A binder for this site on bacterial 8-oxo-dGTP diphosphatase has to solve a mixed chemical problem. The surface offers a β-strand with backbone groups available for hydrogen bonding, aromatic and aliphatic side chains to cover, and charged residues around them. Every polar group that gives up water at the interface needs a new partner, and every nonpolar group needs room to fit.

The target sequence is: MIEVVGAVIEFDGKLLAFQRGAAKYDYIANKYEFPGGKVEEGEDHKFALARELKEELELEAEVNDYVTTLEHAYPDFSIKMHCFIVHLDQFDGKLKEHKRFAHVSLTDADRLDWIEADRPVLQILKKRFTHVFTG

We start from this 72-residue minibinder: MITYGQIVNDKVYVAELEPLGKGLYVLVLKYRDLDDEEFTFYKKVKFYVDDDNVSLRDIIIKYLDDFVEKNQ

In silico complex, binder last:
């Protein structure tokens, strides 16, 4: 089981989601995700997330509140994902590994083509984090 | 509202969809420098979708990709 972290990014009261590029597995390729990545051995989760956001998006971000931890089994591997809120005052990053972004109200977020593991996080956000996503 | 975007060569390109009702949509294409907060208008496109099987997502992405490609 691969341990990962994901950023639930708020900007202007809306969610930022990022589209993956080409990948080996079709259930991963071109899907929208919460950006993040693999936790390294012995690494703190919030530190890992800040590192991944800097590497993938060139964002200097403070990792905020814990959202949830979810397990997901894909055909070829399984993940345990820890999600945290990230607030941005400015969106001035770069797409180092992603091909596109979407900036979407929480109400409309389900319309994106999400990676399967990440979609359940939307229901948690709608239940417990509407005060964060006011747009 | 859904805004799709790309960031290429320190510019942010976006396609912003506005439904007008009765299957009519307006798509606004605009861009900004990465370190700027103000968008520059590029193009407004109106189109009809009266078939539930037509993918709005695919239409938006086609316009966005063309926009980015033409402004490289």
């Amino acid at each position: 089981m691969i341990e990962v972290v994901g950023a639930v990014i708020e900007f202007d009261g809306k969610l930022l989601a990022f589209q993956r590029g080409a990948a080996k597995y079709d259930y991963i390729a071109n899907k929208y995700e919460f950006p993040g990545g693999k936790v390294e051995e012995g690494e703190d989760h919030k530190f890992a997330l800040a590192r991944e956001l800097k590497e993938e998006l060139e964002l200097e971000a403070e990792v905020n509140d814990y959202v949830t931890t979810l397990e997901h089994a894909y055909p070829d591997f399984s993940i345990k994902m820890h999600c945290f809120i990230v607030h941005l005052d400015q969106f001035d990053g770069k797409l180092k590994e992603h091909k596109r972004f979407a900036h979407v109200s929480l109400t409309d977020a389900d319309r994106l083509d999400w990676i399967e593991a990440d979609r359940p996080v939307l229901q948690i956000l709608k239940k417990r984090f509407t005060h964060v996503f006011t747009g | 509202m859904i805004t799709y975007g790309q960031i290429v060569n320190d510019k942010v390109y976006v396609a912003e969809l506005e439904p007008l009702g009765k299957g009519l949509y307006v798509l606004v294409l605009k861009y900004r420098d990465l370190d700027d907060e103000e968008f520059t208008f590029y193009k407004k496109v109106k189109f009809y979708v009266d078939d539930d099987n037509v993918s709005l997502r695919d239409i938006i992405i086609k316009y966005l990709d063309d926009f980015v490609e033409k402004n490289q």

Nothing here is measured in a laboratory: the structures and the effects on binding are all computational predictions.

In the starting model, the binder's first strand pairs with the target's, Thr3 making backbone hydrogen bonds with target His103 and Gly5 with target Phe101. Binder Ile7 rests against target Phe91, Leu95 and Phe101, while binder Asp10 and Asp65 form salt bridges with target Lys94 and Arg100, respectively. Each trial makes one swap in the current lead, the best design so far, and is judged against it.

The first trial is Asp35→Gly, in a binder loop, and under this swap predicted affinity goes up. The aspartate has no steady target contact, whereas the glycine backbone hydrogen-bonds to target Asp92. Binder Arg32 also gains a salt bridge to Asp92. Removing a carboxylate near an acidic target residue plausibly relieves repulsion, and glycine's flexibility may help the loop approach. This variant becomes the current lead.

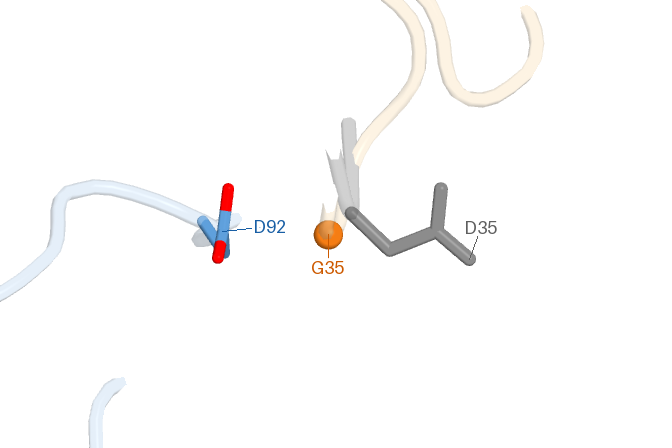
Asp35→Gly beside target Asp92, with the old side chain in gray, the new one in orange and the target's residues in blue. Only one of the repeated predictions is pictured each time, with dashes for its possible hydrogen bonds; the text goes by what most predictions agree on, which may be fewer bonds.

With Thr3→Leu, in the first strand, the binder is expected to bind much less tightly. The backbone pairing with target His103 survives, and leucine adds packing against Phe101 and His103, so no lost contact explains the drop. The longer side chain may be awkward to accommodate where the strands meet. More contact need not mean a better fit.

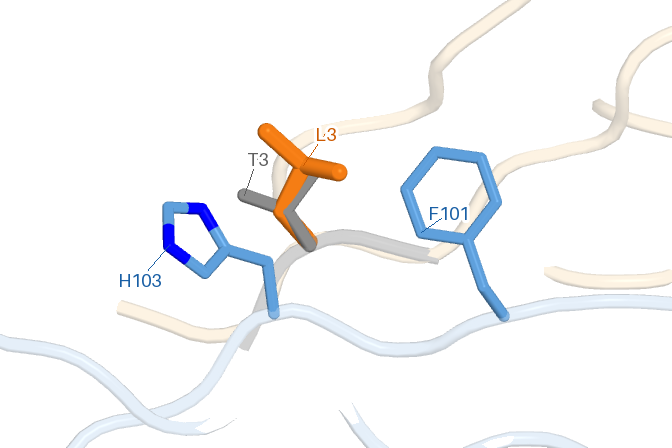
Thr3→Leu with target Phe101 and His103.

The Ile7→Phe variant, on the same strand, is predicted to be a far weaker binder than the current lead. Isoleucine packs against target Phe91, Leu95 and Phe101; the ring keeps these partners and spreads onto Asp92, Gly93 and Lys94. Binder Gln6 gains a hydrogen bond to the backbone of target Lys99, but binder Asp10 loses its salt bridge. The ring probably outgrows the hydrophobic patch and presses into the polar loop.

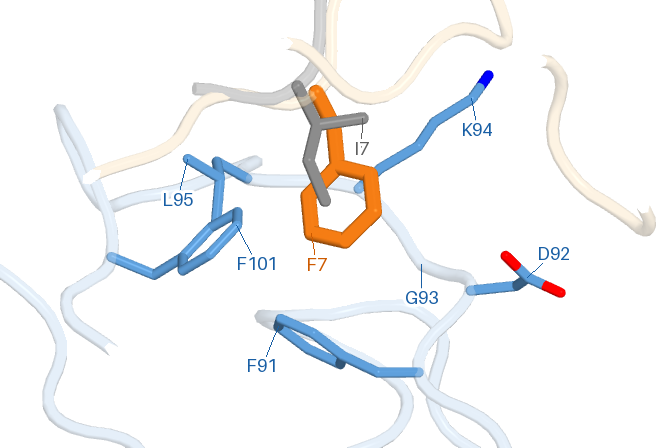
Ile7→Phe among target Phe91, Asp92, Gly93, Lys94, Leu95 and Phe101.

At first look, the loop swap Asp10→Glu seems neutral for predicted binding. Aspartate pairs with target Lys94, while glutamate, one methylene longer, finds no steady partner. This salt bridge appears dispensable, as exposed ion pairs often are because water solvates both charges well. We keep Asp10.

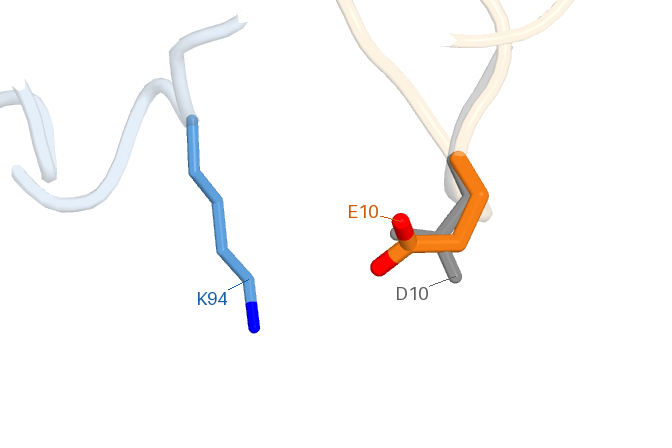
Asp10→Glu near target Lys94.

For Leu64→Asn, in the binder's helix, the computed effect on binding is strongly unfavorable. Both side chains only graze target Arg100, so the interface contacts offer no explanation. Leucine may instead support the binder's own fold, a job ill suited to asparagine, which is polar and a poor helix former.

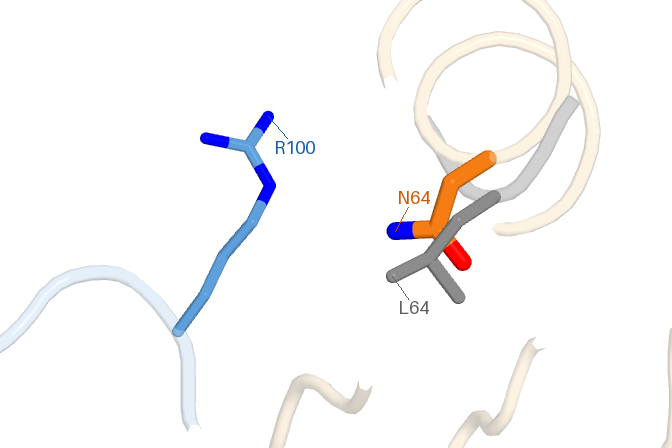
Leu64→Asn near target Arg100.

Arg32→Phe, in the third strand, leaves modelled target engagement greatly reduced. Arginine hydrogen-bonds to the backbone of target Phe91 and forms a salt bridge with Asp92; phenylalanine can do neither and makes no steady contact. The bond from binder Gly35 to Asp92 goes too, and binder Ile2 shifts from target Asp108 to Leu112. We can infer that the guanidinium group anchors a small polar network on this target loop.

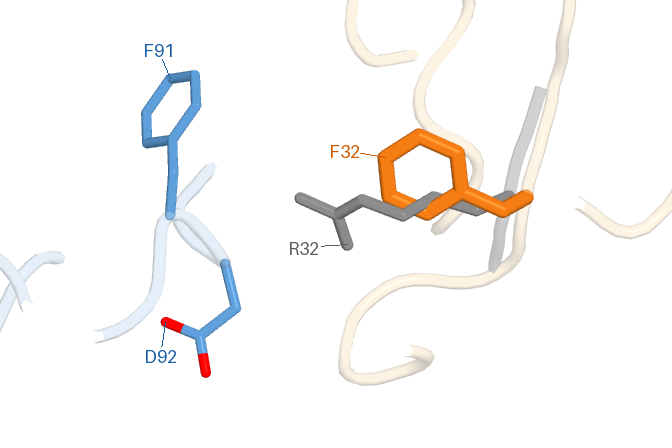
Arg32→Phe with target Phe91 and Asp92.

Under Gly5→Ala, in the middle of the paired strand, predicted affinity falls sharply. Glycine makes backbone hydrogen bonds with target Phe101, but the alanine variant cannot be placed on the target with confidence, so we have no new contacts to read. The strands may lie too close here to admit even a methyl group.

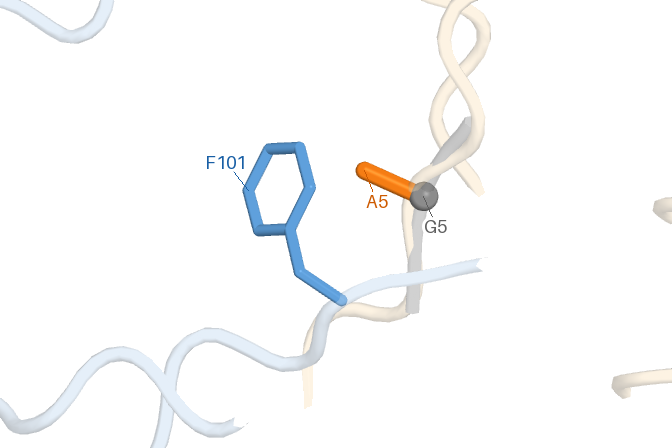
Gly5→Ala at target Phe101.

With Val14→Phe, in the second strand, the binder is expected to hold the target far less tightly. Both residues pack against target Phe101, leaving the cause unclear. A reasonable guess is that the small, β-branched valine already fills the space, so that a second aromatic ring brings crowding.

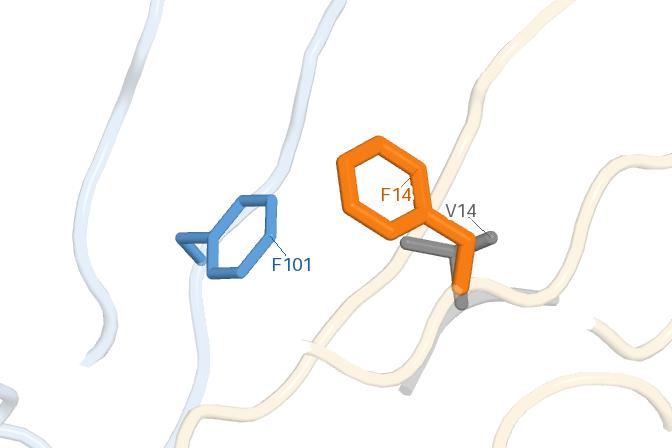
Val14→Phe against target Phe101.

The Arg57→Leu variant, altered in the helix, comes out as a much weaker binder in the prediction. In the current lead this arginine only brushes target Arg111 and Asp113, and leucine has no steady contact. Such light contact hardly accounts for so large a loss. Attraction between the positive charge and Asp113 may contribute, or the arginine may serve the binder's own structure.

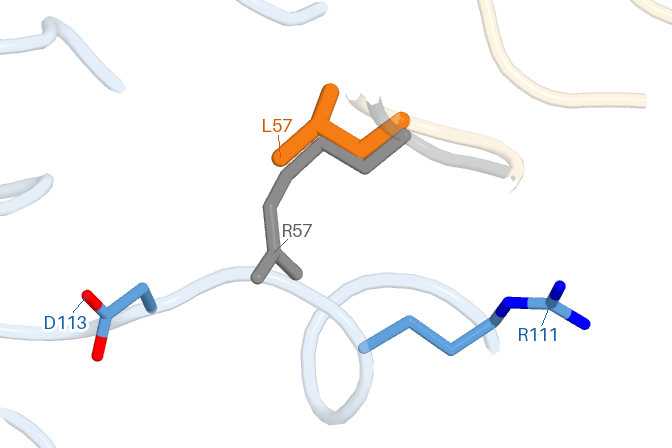
Arg57→Leu near target Arg111 and Asp113.

Leu34→Glu, in the loop next to Gly35, seems to hurt predicted binding badly. Leucine packs against target Asp92; glutamate does so too and adds a salt bridge with Lys94. That new ion pair may fail to repay the cost of partly burying a carboxylate beside another acid.

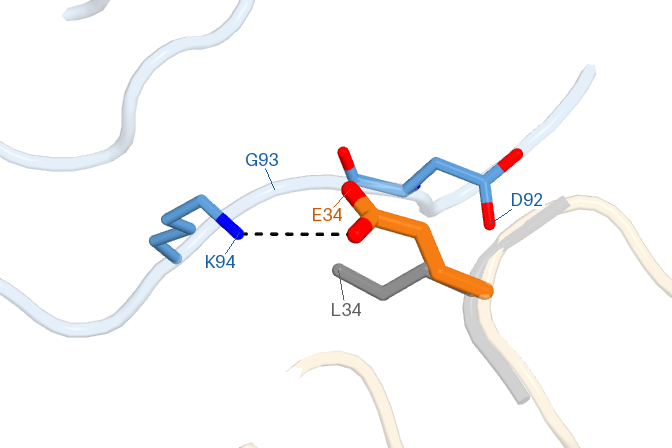
Leu34→Glu with target Asp92, Gly93 and Lys94.

The computed effect of Gly5→Lys is strongly unfavorable. In place of glycine's backbone pairing with target Phe101, we again get no reliable binding pose. Since alanine fares similarly, lack of room is a simpler explanation than charge.

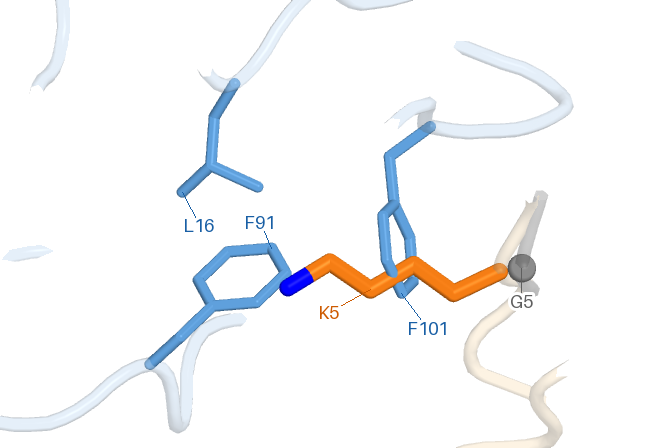
Gly5→Lys, laid onto the earlier design's pose, with target Leu16, Phe91 and Phe101.

After Ile7→Thr, modelled engagement is reduced relative to the current lead. Threonine gives up the packing on target Phe91, Leu95 and Phe101, instead hydrogen-bonding to the Gly93 backbone and touching Lys94. Binder Arg32 gains a hydrogen bond and packing with target Gln90, and binder Ile2 reaches target Leu112, yet these additions do not compensate. Read alongside phenylalanine, this suggests that the patch needs both nonpolar character and the right size.

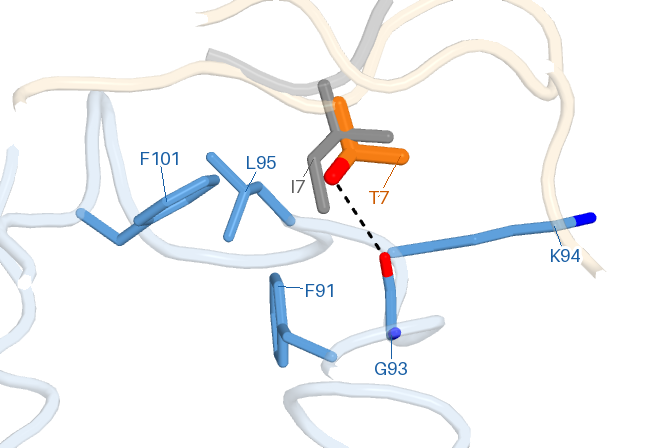
Ile7→Thr among target Phe91, Gly93, Lys94, Leu95 and Phe101.

Under Leu34→Lys, predicted affinity goes down, though less than with glutamate. Lysine retains the packing on target Asp92 and adds a hydrogen bond to the Gly93 backbone, while binder Asp10 loses its bridge to target Lys94. That bridge seemed expendable earlier, so it is an unlikely explanation. Because both charges fare worse than leucine, the position probably prefers a nonpolar side chain, which is cheaper to take out of water.

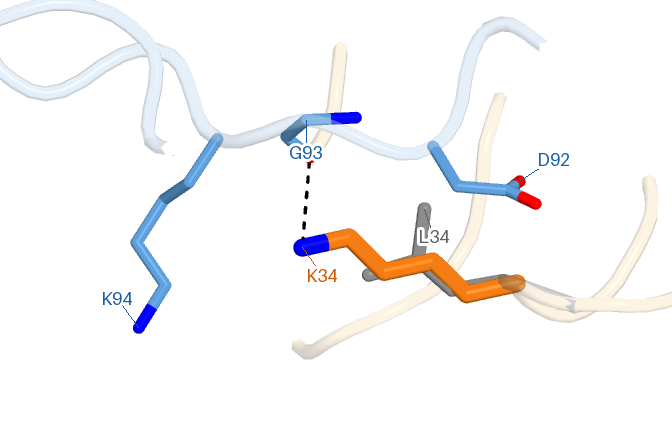
Leu34→Lys with target Asp92, Gly93 and Lys94.

With Leu17→Tyr, in the second strand, the binder is expected to bind more tightly. Leucine has no steady target contact, but tyrosine hydrogen-bonds to target Arg111. Binder Ile2 also trades packing on target Asp108 for Leu112. Tyrosine's longer reach and polar tip plausibly suit this charged edge of the site. The variant becomes the current lead, carrying both Gly35 and Tyr17.

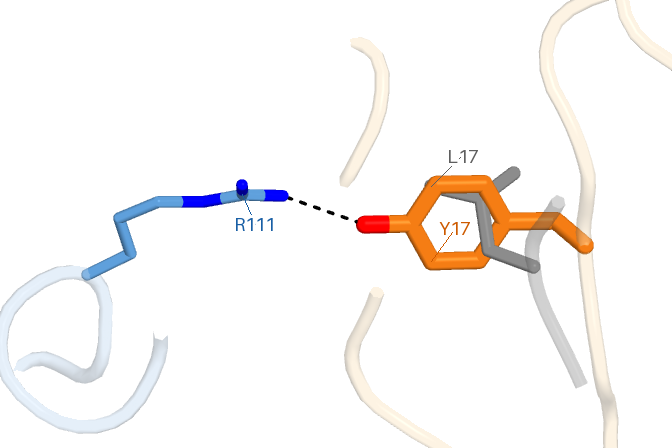
Leu17→Tyr with target Arg111.

The Thr3→Ala variant is about equal to the current lead in predicted binding. The backbone pairing with target His103 persists, and binder Met1 gains a backbone hydrogen bond with target Ser105. Binder Ile2 returns from target Leu112 to Asp108, and binder Tyr17 loses its bond to Arg111, so either the changes offset one another or that bond is only part of tyrosine's benefit. Position 3 appears to work through its backbone, tolerating a small side chain better than leucine. Thr3 stays.

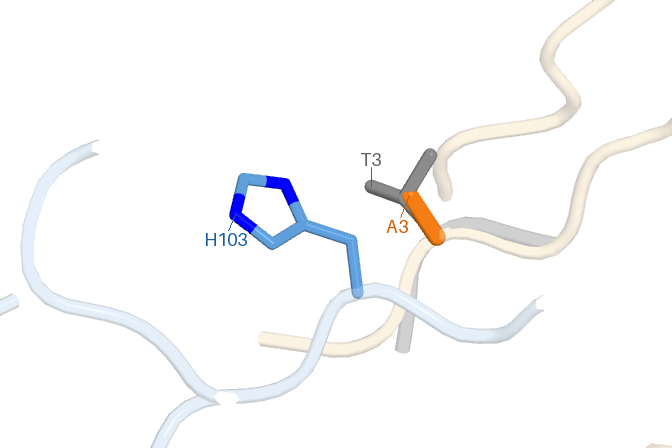
Thr3→Ala beside target His103.

Gly5→Pro appears to hurt predicted binding severely. Glycine pairs with target Phe101, whereas the proline variant yields no trustworthy pose. Proline lacks the backbone NH used in strand pairing, and like alanine and lysine it adds bulk where there seems to be no space.

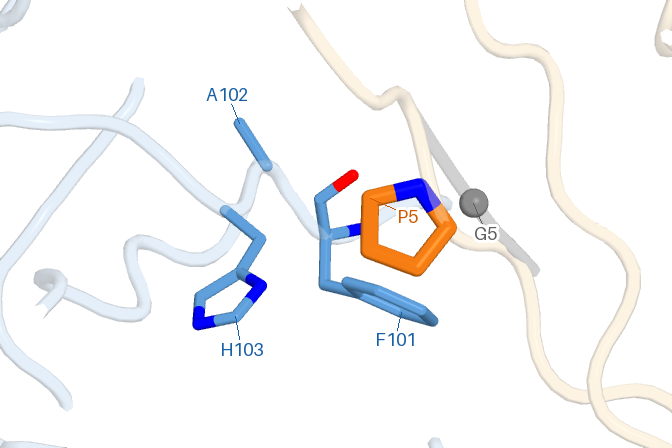
Gly5→Pro, laid onto the earlier design's pose, with target Phe101, Ala102 and His103.

For Ile61→Thr, in the helix, the computed effect on binding is essentially nil. Both β-branched residues pack against target Arg100. This contact apparently tolerates a smaller, more polar side chain, as might suit a partner that is itself charged. Ile61 is retained.

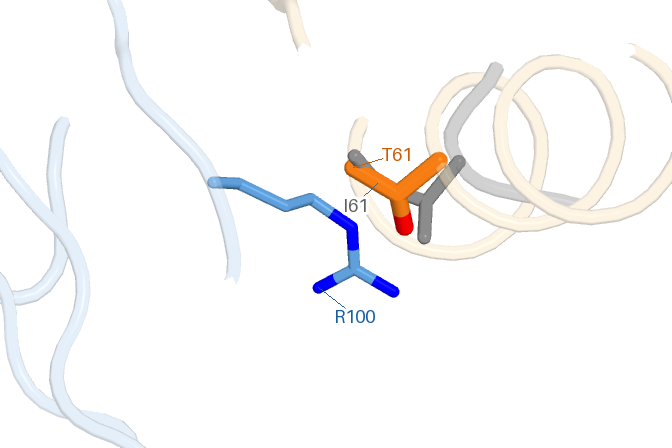
Ile61→Thr against target Arg100.

The best design overall carries Asp35→Gly and Leu17→Tyr. It is predicted to bind better than the starting design, and its interface is modelled with confidence.

Its sequence is: MITYGQIVNDKVYVAEYEPLGKGLYVLVLKYRDLGDEEFTFYKKVKFYVDDDNVSLRDIIIKYLDDFVEKNQ

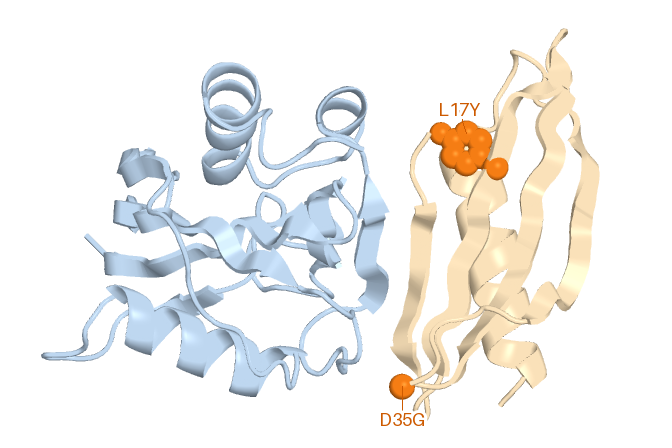
The whole final complex, with the target in pale blue, the binder in pale orange and the side chains that differ from the start as orange spheres.

What, then, does this target want? The predictions favor a binder strand paired with target Phe101 and His103, with glycine at binder position 5 and a small residue such as threonine or alanine at position 3. They favor medium-sized aliphatic side chains over the hydrophobic patch: isoleucine at 7, against target Phe91, Leu95 and Phe101, and valine at 14, against Phe101. Around target Asp92, the preferred binder residues are arginine at 32, leucine at 34 and glycine at 35, while tyrosine at 17 suits the edge by target Arg111. Binder Arg57 and Leu64 are worth keeping despite their light contacts; positions 10 and 61 look more forgiving.

The models argue against any side chain tried at position 5, extra bulk at 3, 7 or 14, a small polar residue at 7, either charge at 34 and the loss of arginine at 32. Here, an added contact is expected to help only if the residue making it also fits its surroundings.